# Minibinder swaps against a Planctomycetota OB domain-containing protein

The surface the binder covered was a patch of strands and neighboring loops on an OB domain-containing protein from Planctomycetota, where nonpolar side chains lay among charged and polar ones. All structures here were computer models of the target–binder complex, and all outcomes were predictions drawn from them, not measurements.

Target sequence: MPANTSHAFITDFEASQYVEGIYTIRNGQLGLTRSGKPYLKALIGDRSGQIPARMWNVTEQVFDSIPRDGFVLIEAQTQPYQGEIQLIIQNIQPATDVTDDDLRQLIPTTERDIDQMFDELTALLGTLEHPAICGLVNAYLDDEDLMTSFRRAPAAVSMHHAYLGGLLEHTLQLCSLADGMLPRYPMLSRDLVLTGLFLHDMAKCRELKYDAGFSYTDEGQLLGHLVMGSLWLEEKAAEAQAMSGHALPREALMCLHHILISHHGQPEYGAARVPSTAEAVFISRLDELDAKTQMAIDHTKRGRPDTSGEGEAAATDIAPKSPSAAAGIGDTVSSEAGDFSDRVWALGTRLYRPDPLRGGAAGSQPVDAPESQNGFRD

Starting binder, 68 residues: SEEEKKKLEELVKRLKEKFPQDARFIKFFLLNDPEGPDYDFALNELDFLIEKYGDEDFKELKEYVKSL

The two are predicted to dock like this:
């Protein structure tokens, strides 16, 4: 397979198209035809979407050789059926040596430079002053396997930061916001706040997995990142003391545990304790502020192109966009988004989308564009 | 039945308006599969999509398919 061939995205597939390359496979199963012959049925996917796929005349040996959820190298042909497309797989094998470039085509991934974000975060953490705190942070940073996982992990399976690199991006965003805000709150410990933010979601790198999409590990299902994070904090604090010679005061360690177990704010959001230190209150509120503000931005289309038919009716992660062929009769139905979003359940409301200041005199319309720019919402 | 097919089409249409790519394969396995409807495959995928999005339209479709 050519090493530099661009990936053919599933949303761009046309009827009777040859497809070759690395894709995700999910929900792989053996089926039986009417004559009793086994065949593979599965979902083949990339960052743009999923497509139903079949491979006729598959043996159990071939089926057992491929992941049911994971990465595969395929040769296939698209096949139209009743106005839809399915993929008929001609050859399939497990994909080996899946590169970071392959992952960017297959799995939602941050648009930011992960190495640069990590450098920014470590530079910010390098400004911490308390020797025991510095030792603790360095025990995490010096753990190469953990930091590799941290840099690649998503922060969620869906919604905010549900992409590769999302955990690092989320962590850096919160630490940067806090650093800008903390001079206004001189009674808060900067060292505790920034350390708490660095650690608060760290265990998501083992709570979540991202091989063929985002889901929970067994540890994540049974323990969750709050409990895992506290277990790791105890281990790292002992390592830090052994390496640096600076013991973290017991009260500071308890406050860090409390930050981790309370940062969701309320028990109905998963917090094991309501925030009960000033730093924990600050962190919990900052985390909520960032998440909900970004969610609102996403659902109001600010900073994104207006794509009226395909996907701008709601703020989307990687999910398919709102339909345009509603009647199923081939008529082109305008799917213009209204001034309000659909209800955003996490916010409990519908959001006004327009930027009310963009239509002003400073924003010149093209001279001949009354119909080409129905206002300024492109 | 024809009544069941029409209800499925209605529920899938609502999903297609919000999640056109995800609804595409659900529609295929429920309505357009040449080997006939595959409710078990569709239910497994609906569980995944409910976890991913949490949207009530996926939950409503799942409950209806379970009733078939």
């Amino acid at each position: 397979m050519p090493a530099n061939t661009s990936h053919a995205f599933i949303t761009d597939f046309e009827a009777s198209q040859y497809v070759e390359g690395i894709y995700t496979i999910r929900n792989g199963q053996l089926g039986l035809t009417r004559s009793g012959k086994p065949y593979l049925k599965a979902l083949i996917g990339d960052r743009s979407g999923q497509i139903p796929a079949r491979m006729w005349n598959v043996t159990e040996q071939v089926f057992d050789s491929i992941p049911r959820d994971g990465f595969v190298l395929i040769e296939a042909q698209t096949q139209p059926y009743q106005g839809e497309i399915q993929l008929i797989i001609q050859n399939i094998q497990p994909a080996t040596d899946v590169t970071d470039d392959d992952l960017r085509q297959l799995i939602p991934t941050t648009e930011r430079d992960i190495d640069q974000m990590f450098d920014e975060l470590t530079a910010l953490l390098g400004t911490l002053e308390h020797p025991a705190i510095c030792g603790l942070v360095n025990a995490y940073l010096d753990d190469e396997d953990l930091m590799t996982s941290f840099r690649r992990a998503p922060a969620a399976v869906s919604m905010h930061h549900a992409y590769l690199g999302g955990l690092l991006e989320h962590t850096l965003q919160l630490c940067s916001l806090a650093d800008g805000m903390l001079p206004r709150y001189p009674m808060l410990s900067r060292d505790l706040v920034l350390t708490g933010l660095f650690l608060h979601d760290m265990a998501k790198c083992r709570e979540l997995k991202y091989d063929a999409g985002f889901s929970y590990t067994d540890e994540g299902q049974l323990l969750g990142h709050l409990v895992m994070g506290s277990l790791w904090l105890e281990e790292k604090a002992a390592e830090a003391q052994a390496m640096s010679g600076h013991a973290l005061p017991r009260e500071a360690l308890m406050c860090l545990h409390h930050i981790l177990i309370s940062h969701h704010g309320q028990p109905e959001y998963g917090a094991a304790r309501v925030p009960s230190t000033a730093e924990a209150v600050f962190i919990s509120r900052l985390d909520e502020l960032d998440a909900k503000t970004q969610m609102a931005i996403d659902h109001t289309k600010r900073g994104r192109p207006d794509t009226s038919g395909e996907g701008e009716a709601a703020a989307t992660d990687i999910a398919p966009k709102s339909p345009s062929a509603a009647a199923g009769i081939g008529d082109t139905v305008s799917s213009e988004a209204g001034d309000f979003s659909d209800r955003v359940w996490a916010l409990g409301t519908r959001l006004y989308r327009p930027d009310p200041l963009r239509g002003g005199a400073a924003g010149s319309q093209p001279v001949d564009a009354p119909e080409s720019q129905n206002g300024f919402r492109d | 039945s024809e009544e069941e097919k029409k209800k499925l089409e209605e529920l899938v249409k609502r999903l297609k308006e919000k999640f056109p790519q995800d609804a595409r394969f659900i529609k295929f396995f429920l309505l357009n599969d040449p080997e006939g409807p595959d409710y078990d495959f569709a239910l497994n995928e609906l569980d995944f999509l409910i976890e991913k999005y949490g949207d009530e339209d996926f939950k409503e479709l799942k409950e209806y398919v379970k009733s078939l």

In the starting model, F25, F28 and F29 of the binder's second helix lay over the target's L43 and P52. From the third helix, F41 rested against the target's N27, Q29, K41, A42 and L43. The binder's R24, D33, D38 and E45 formed salt bridges with the target's E84, R54, K41 and R26, respectively. Each variant was made from the running best and compared with it.

## F41M

The F41M variant of the binder was predicted to keep about the same affinity. In the third helix, methionine held the phenylalanine's contacts with the target's N27, Q29, K41 and A42 but no longer reached L43. The pose shifted, and the residue's backbone formed a hydrogen bond with N27. A long, flexible, nonpolar side chain could apparently stand in for the ring. The starting design remained the running best.

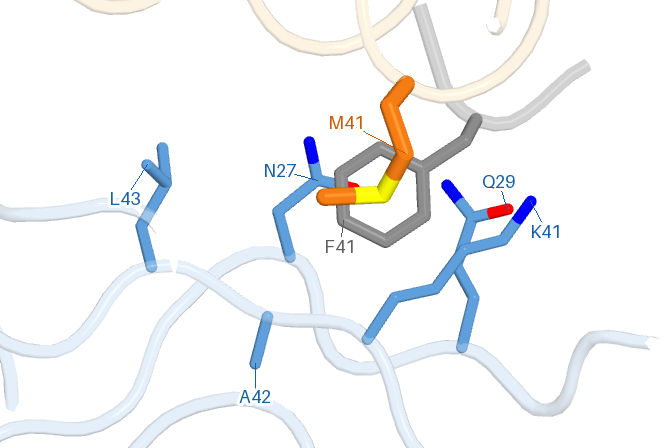
F41M beside the target's N27, Q29, K41, A42 and L43, with the old side chain in gray, the new one in orange and target residues in blue. Throughout, dashed lines are the polar contacts of just the one model drawn; the discussion ignores those that don't recur across predictions.

## D38A/F41L

For the D38A/F41L variant, we'd have expected weaker binding than the running best's. Alanine removed the loop carboxylate that had paired with the target's K41, while leucine put a smaller, branched group in place of the binder's F41 ring. The variant could not be placed reliably on the target, so its new contacts were unknown. Either swap could have been responsible, and neither was kept.

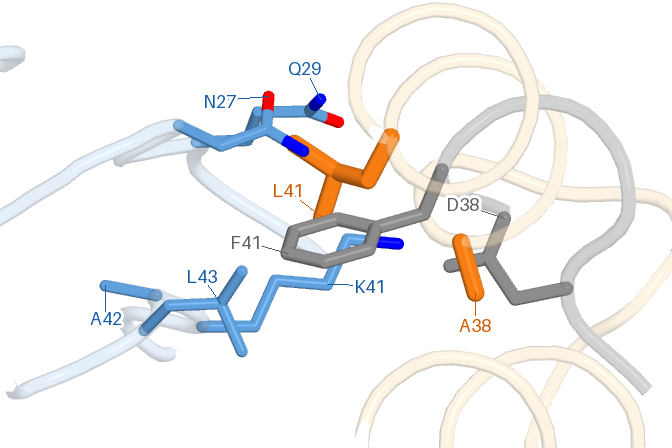
F41L and D38A near the target's N27, Q29, K41, A42 and L43, with the variant laid onto the earlier design's pose.

## F48Q

The thing to know about F48Q was that it left the predicted interaction with the target about as strong as before. The third-helix phenylalanine had leaned against the target's R26, and glutamine hydrogen-bonded to that arginine instead. In the shifted pose, the binder's F29 also reached the target's K41, and E45 bonded to N27. Arginine offers both a flat face and hydrogen-bond donors, which may be why either partner served. F48 stayed.

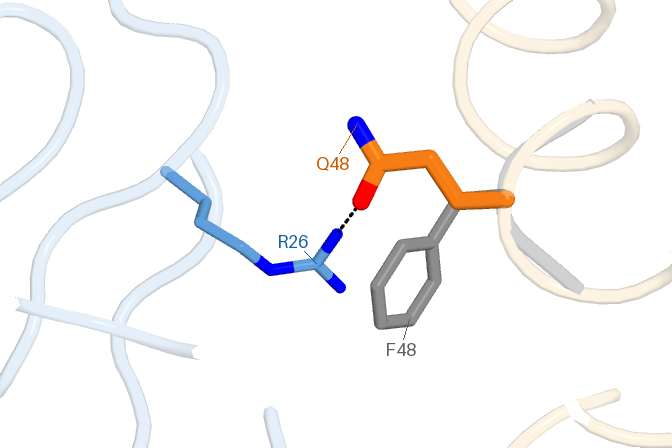
F48Q beside the target's R26, with the old binder laid onto the new pose.

## P20A/E45L

With P20A/E45L swapped in, the design ended up a weaker predicted binder and was set aside. The binder's P20, in the second helix, had made no lasting contact with the target. Its E45, in the third, had paired with the target's R26 and touched L43. No dependable pose emerged for the variant. Leucine cannot form that salt bridge, which offered one explanation, but losing the rigid proline could also have unsettled the second helix.

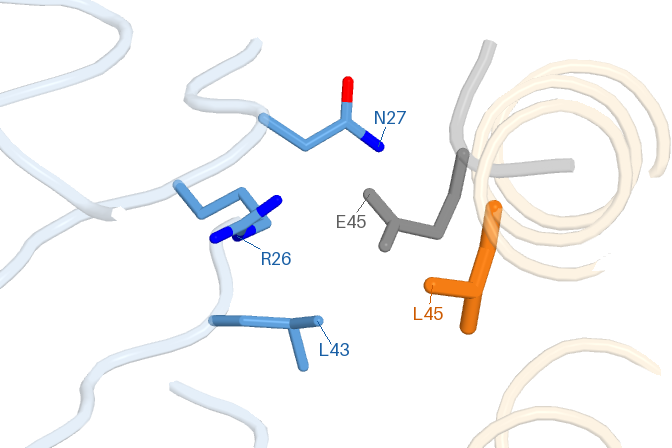
E45L with the target's R26, N27 and L43.

## F28Y

The F28Y variant was a keeper, predicted to bind the target better. The second-helix phenylalanine had sat against the target's P52 and Q86. Tyrosine stayed on P52, reached Y81 and hydrogen-bonded to R54 and Q86. Its hydroxyl probably suited this border between nonpolar and polar surface, adding bonds without giving up the ring.

As the pose adjusted, the binder's F29 met the target's K41, D33 formed a salt bridge with that lysine, and the backbone of N32 bonded to Y81. This became the running best.

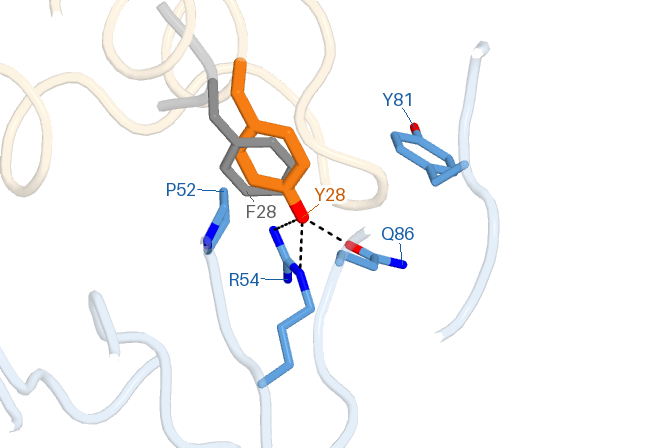
F28Y among the target's P52, R54, Y81 and Q86.

## N44Q

The N44Q variant kept roughly the same predicted affinity. Asparagine in the third helix had hydrogen-bonded to the target's N27, and the longer glutamine bonded to Q29 instead. The binder's Y28 settled against the target's R54 and Q86, and E45 gained a bond to N27, while the F41 backbone lost its own. The changes looked like an even trade, and the swap was not carried forward from this variant.

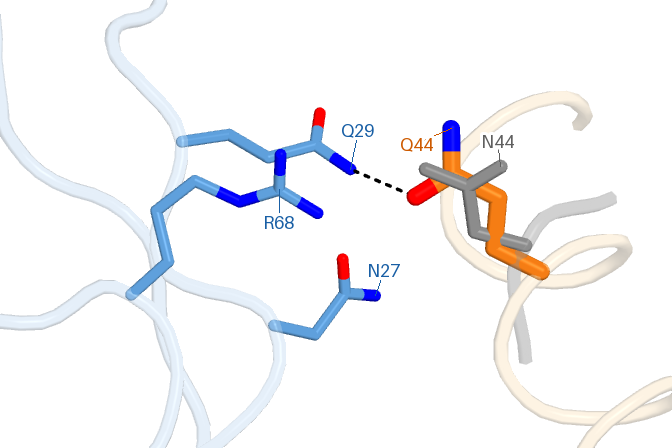
N44Q with the target's N27, Q29 and R68.

## F25I/D55L

For F25I/D55L, the expected binding was far stronger than the running best's. In the second helix, isoleucine covered the same target residues as phenylalanine had: L43, Q50 and P52. Position 55, in a binder loop, had no sustained target contact as either aspartate or leucine. The pose moved, bringing the binder's Y28 against the target's R54.

The more compact isoleucine may have let the helix seat better, but the contacts did little to explain so large a gain, and neither swap was tested alone. Both entered the running best.

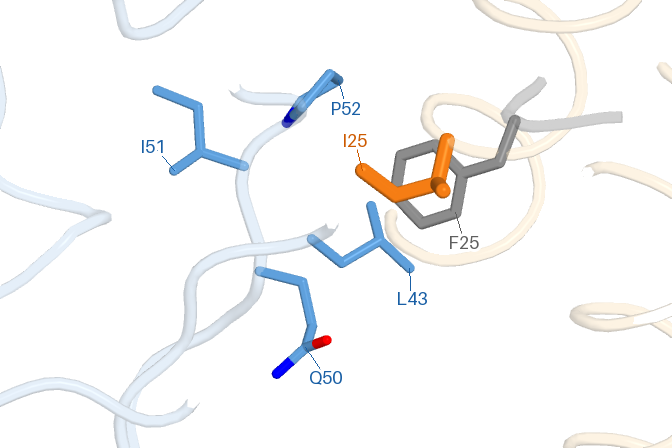
F25I against the target's L43, Q50, I51 and P52.

## F41H

What stood out about F41H was that it greatly weakened the modeled interaction. Histidine added hydrogen bonds to the target's Q29 and to the backbone of N27 and K41, but gave up phenylalanine's contacts with A42 and L43. In the altered pose, the binder's Y28 no longer lay against R54, and F29 left P52.

Since methionine had been tolerated here, the site seemed to need nonpolar bulk more than a ring. Polar groups pay a price for leaving water, which the new bonds may not have repaid. F41 stayed.

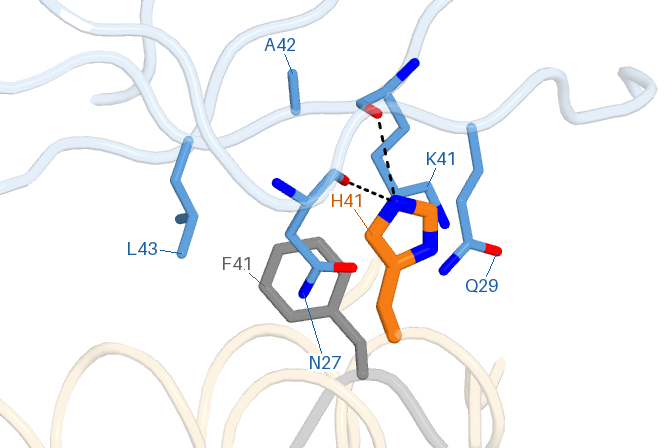
F41H with the target's N27, Q29, K41, A42 and L43.

## L15V/P34R

Swapping in L15V/P34R gave a binder predicted to be weaker. Position 15, in the first helix, had no regular target contact before or after. The loop proline had nestled against the target's R54 and Y81, whereas arginine only grazed the target's R34 and Y81. The binder's F29 lost the target's K41 and L43, and N32 lost Q82, although N32 gained contact with Y81 and Y28 with Q86.

A flexible cation may have fitted poorly among the target's arginines, or the smaller valine may have loosened the binder's fold. Neither swap was retained.

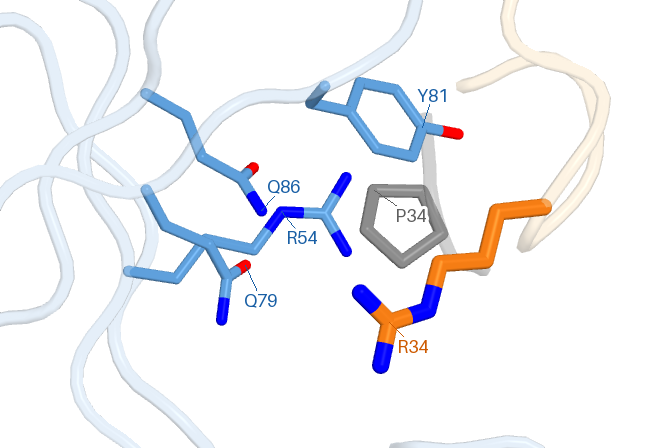
P34R near the target's R54, Q79, Y81 and Q86.

## K7R

The K7R variant brought no predicted gain or loss to speak of. Neither lysine nor arginine at this first-helix position engaged the target consistently, though the binder's Y28 came against the target's Q86 as the pose shifted. That was unsurprising for a charge-preserving swap outside the interface. The running best was unchanged.

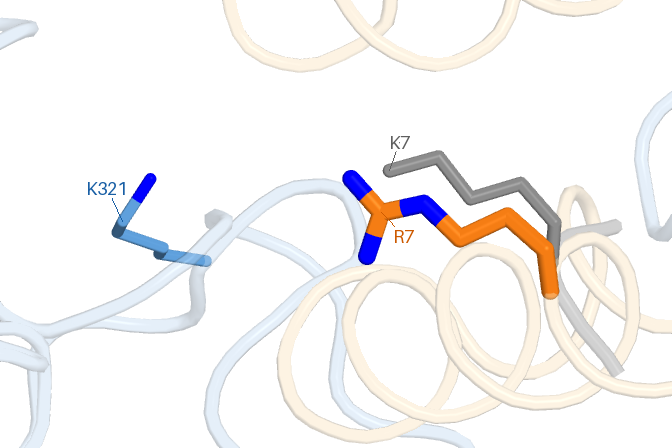
K7R with the target's K321.

## E35D/F41Q

The E35D/F41Q variant lost a great deal of predicted affinity and was dropped. The binder's loop glutamate had lain along the target's T33 and Y39 and bonded to the backbone of R34. The shorter aspartate instead bonded to Y39 and paired with R54. Glutamine at binder position 41 bonded to the target's N27 backbone and touched Q29, but abandoned K41, A42 and L43.

Although the binder's I25 picked up the target's I51, Y28 lost its resting contact with R54, and F29 lost K41 and P52. The resemblance to F41H suggested that polarity at position 41 was again costly, though E35D could have contributed.

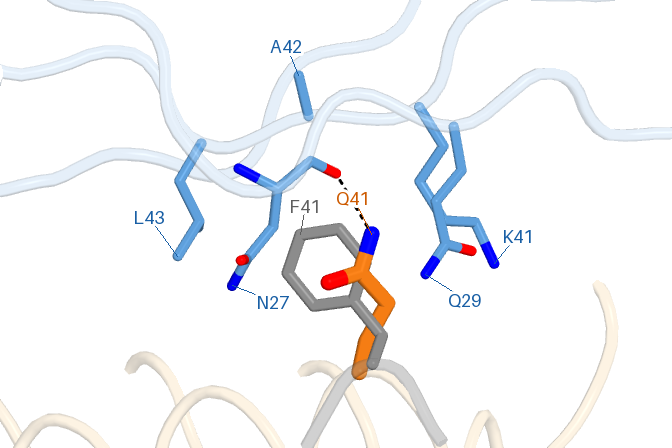
F41Q with the target's N27, Q29, K41, A42 and L43.

## R14K/N44Q

For R14K/N44Q, we'd have expected tighter binding than the running best's. Position 14, in the first helix, had no stable target contact with either side chain. This time Q44 hydrogen-bonded to both the target's N27 and Q29, where asparagine had reached only N27. The binder's Y28 gained contact with Q86, while F29 and D33 lost the target's K41, and P34 lost R54.

Glutamine's extra reach was a plausible help, but N44Q alone had been neutral in an earlier design, so R14K or the intervening swaps may have mattered. The pair went into the running best.

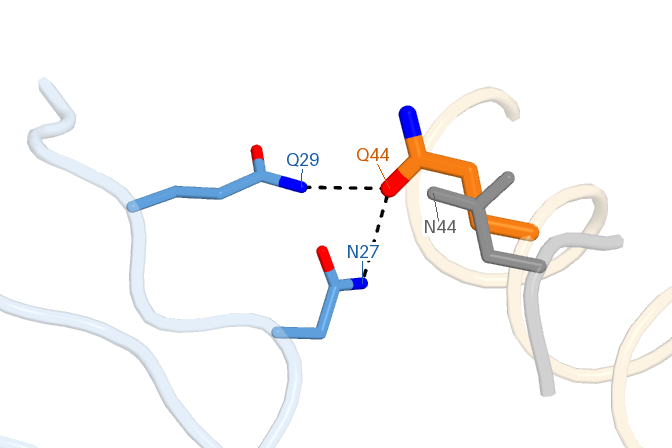
N44Q beside the target's N27 and Q29.

## R24N/F41V

The main point about R24N/F41V was that it weakened the computed interaction. The binder's second-helix R24 had bonded to the target's Q50 backbone and lain against E84, which asparagine merely brushed. Valine at position 41 made only glancing contact with the target's N27, Q29 and K41 and missed A42 and L43. The binder's F29 also slipped off P52. Both replacements seemed too short for their sites, but their effects could not be separated. Neither was kept.

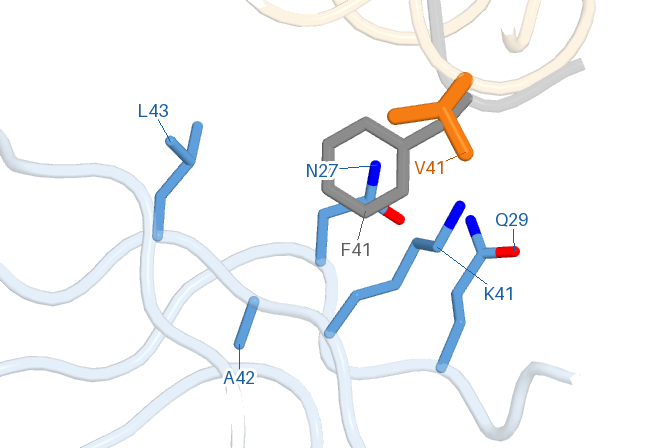
F41V with the target's N27, Q29, K41, A42 and L43.

## E35Q/Y53F

With E35Q/Y53F swapped in, the design was predicted to bind much like the running best. Glutamine preserved the loop glutamate's contacts with the target's T33, Y39 and R34 backbone, suggesting that length mattered more than charge there. In the third helix, Y53 had skimmed the target's M159, G328 and I329, and phenylalanine rested on S158 instead. Neither swap was carried forward.

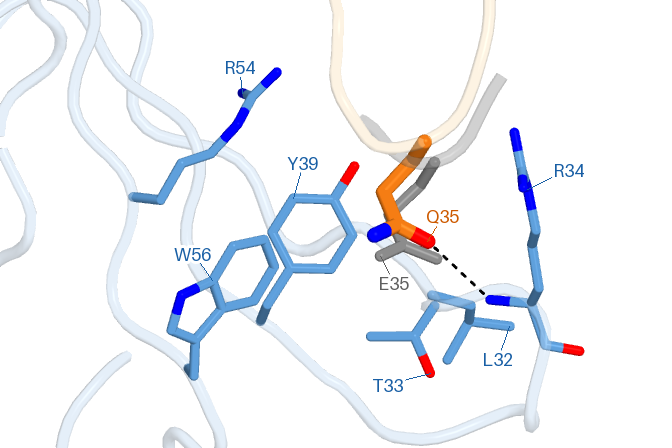
E35Q among the target's L32, T33, R34, Y39, R54 and W56.

## D33G/Q44R

The D33G/Q44R variant was one to drop, with poorer predicted binding. Glycine removed the binder loop's salt bridge with the target's R54 and scarcely reached R54 or Y81, though neighboring P34 regained contact with R54. Arginine at position 44 lay against the target's N27 without glutamine's hydrogen bonds to N27 and Q29. Either loss of polar pairing, or a floppier loop, could have accounted for the result.

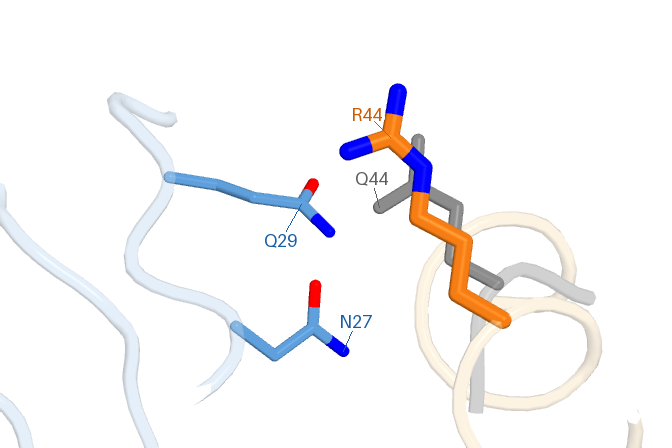
Q44R beside the target's N27 and Q29.

## The resulting design

The overall best was R14K/F25I/F28Y/N44Q/D55L. It was predicted to bind far better than the starting design, and its interface was modeled with confidence.

Final binder: SEEEKKKLEELVKKLKEKFPQDARIIKYFLLNDPEGPDYDFALQELDFLIEKYGLEDFKELKEYVKSL

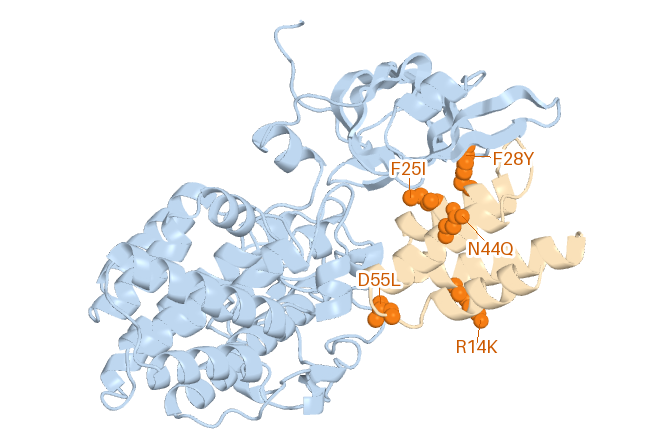
The whole final complex, with the target in pale blue, the binder in pale orange and side chains that differ from the start as orange spheres.

## What this target wants from a binder

The predictions favored nonpolar cover over the target's L43 and P52, supplied by the binder's I25 and F29, though isoleucine was only tested alongside D55L. The clearest single gain was tyrosine at binder position 28, with its ring on P52 and hydrogen bonds to R54 and Q86. Position 41 favored a large nonpolar side chain, phenylalanine or methionine. Histidine there was strongly disfavored, and leucine, glutamine and valine each appeared only in paired variants predicted to bind worse.

Around that center, the favored design kept the binder's D33, D38 and E45 opposite the target's R54, K41 and R26. It also had R24 reaching Q50 and E84, P34 against Y81, and Q44 bonded to N27 and Q29. Variants that removed these side chains fared worse, always with a second swap present. Binder positions 35 and 48 were more forgiving, and both accepted glutamine. Above all, the predictions argued against trading nonpolar contact at position 41 for extra hydrogen bonds.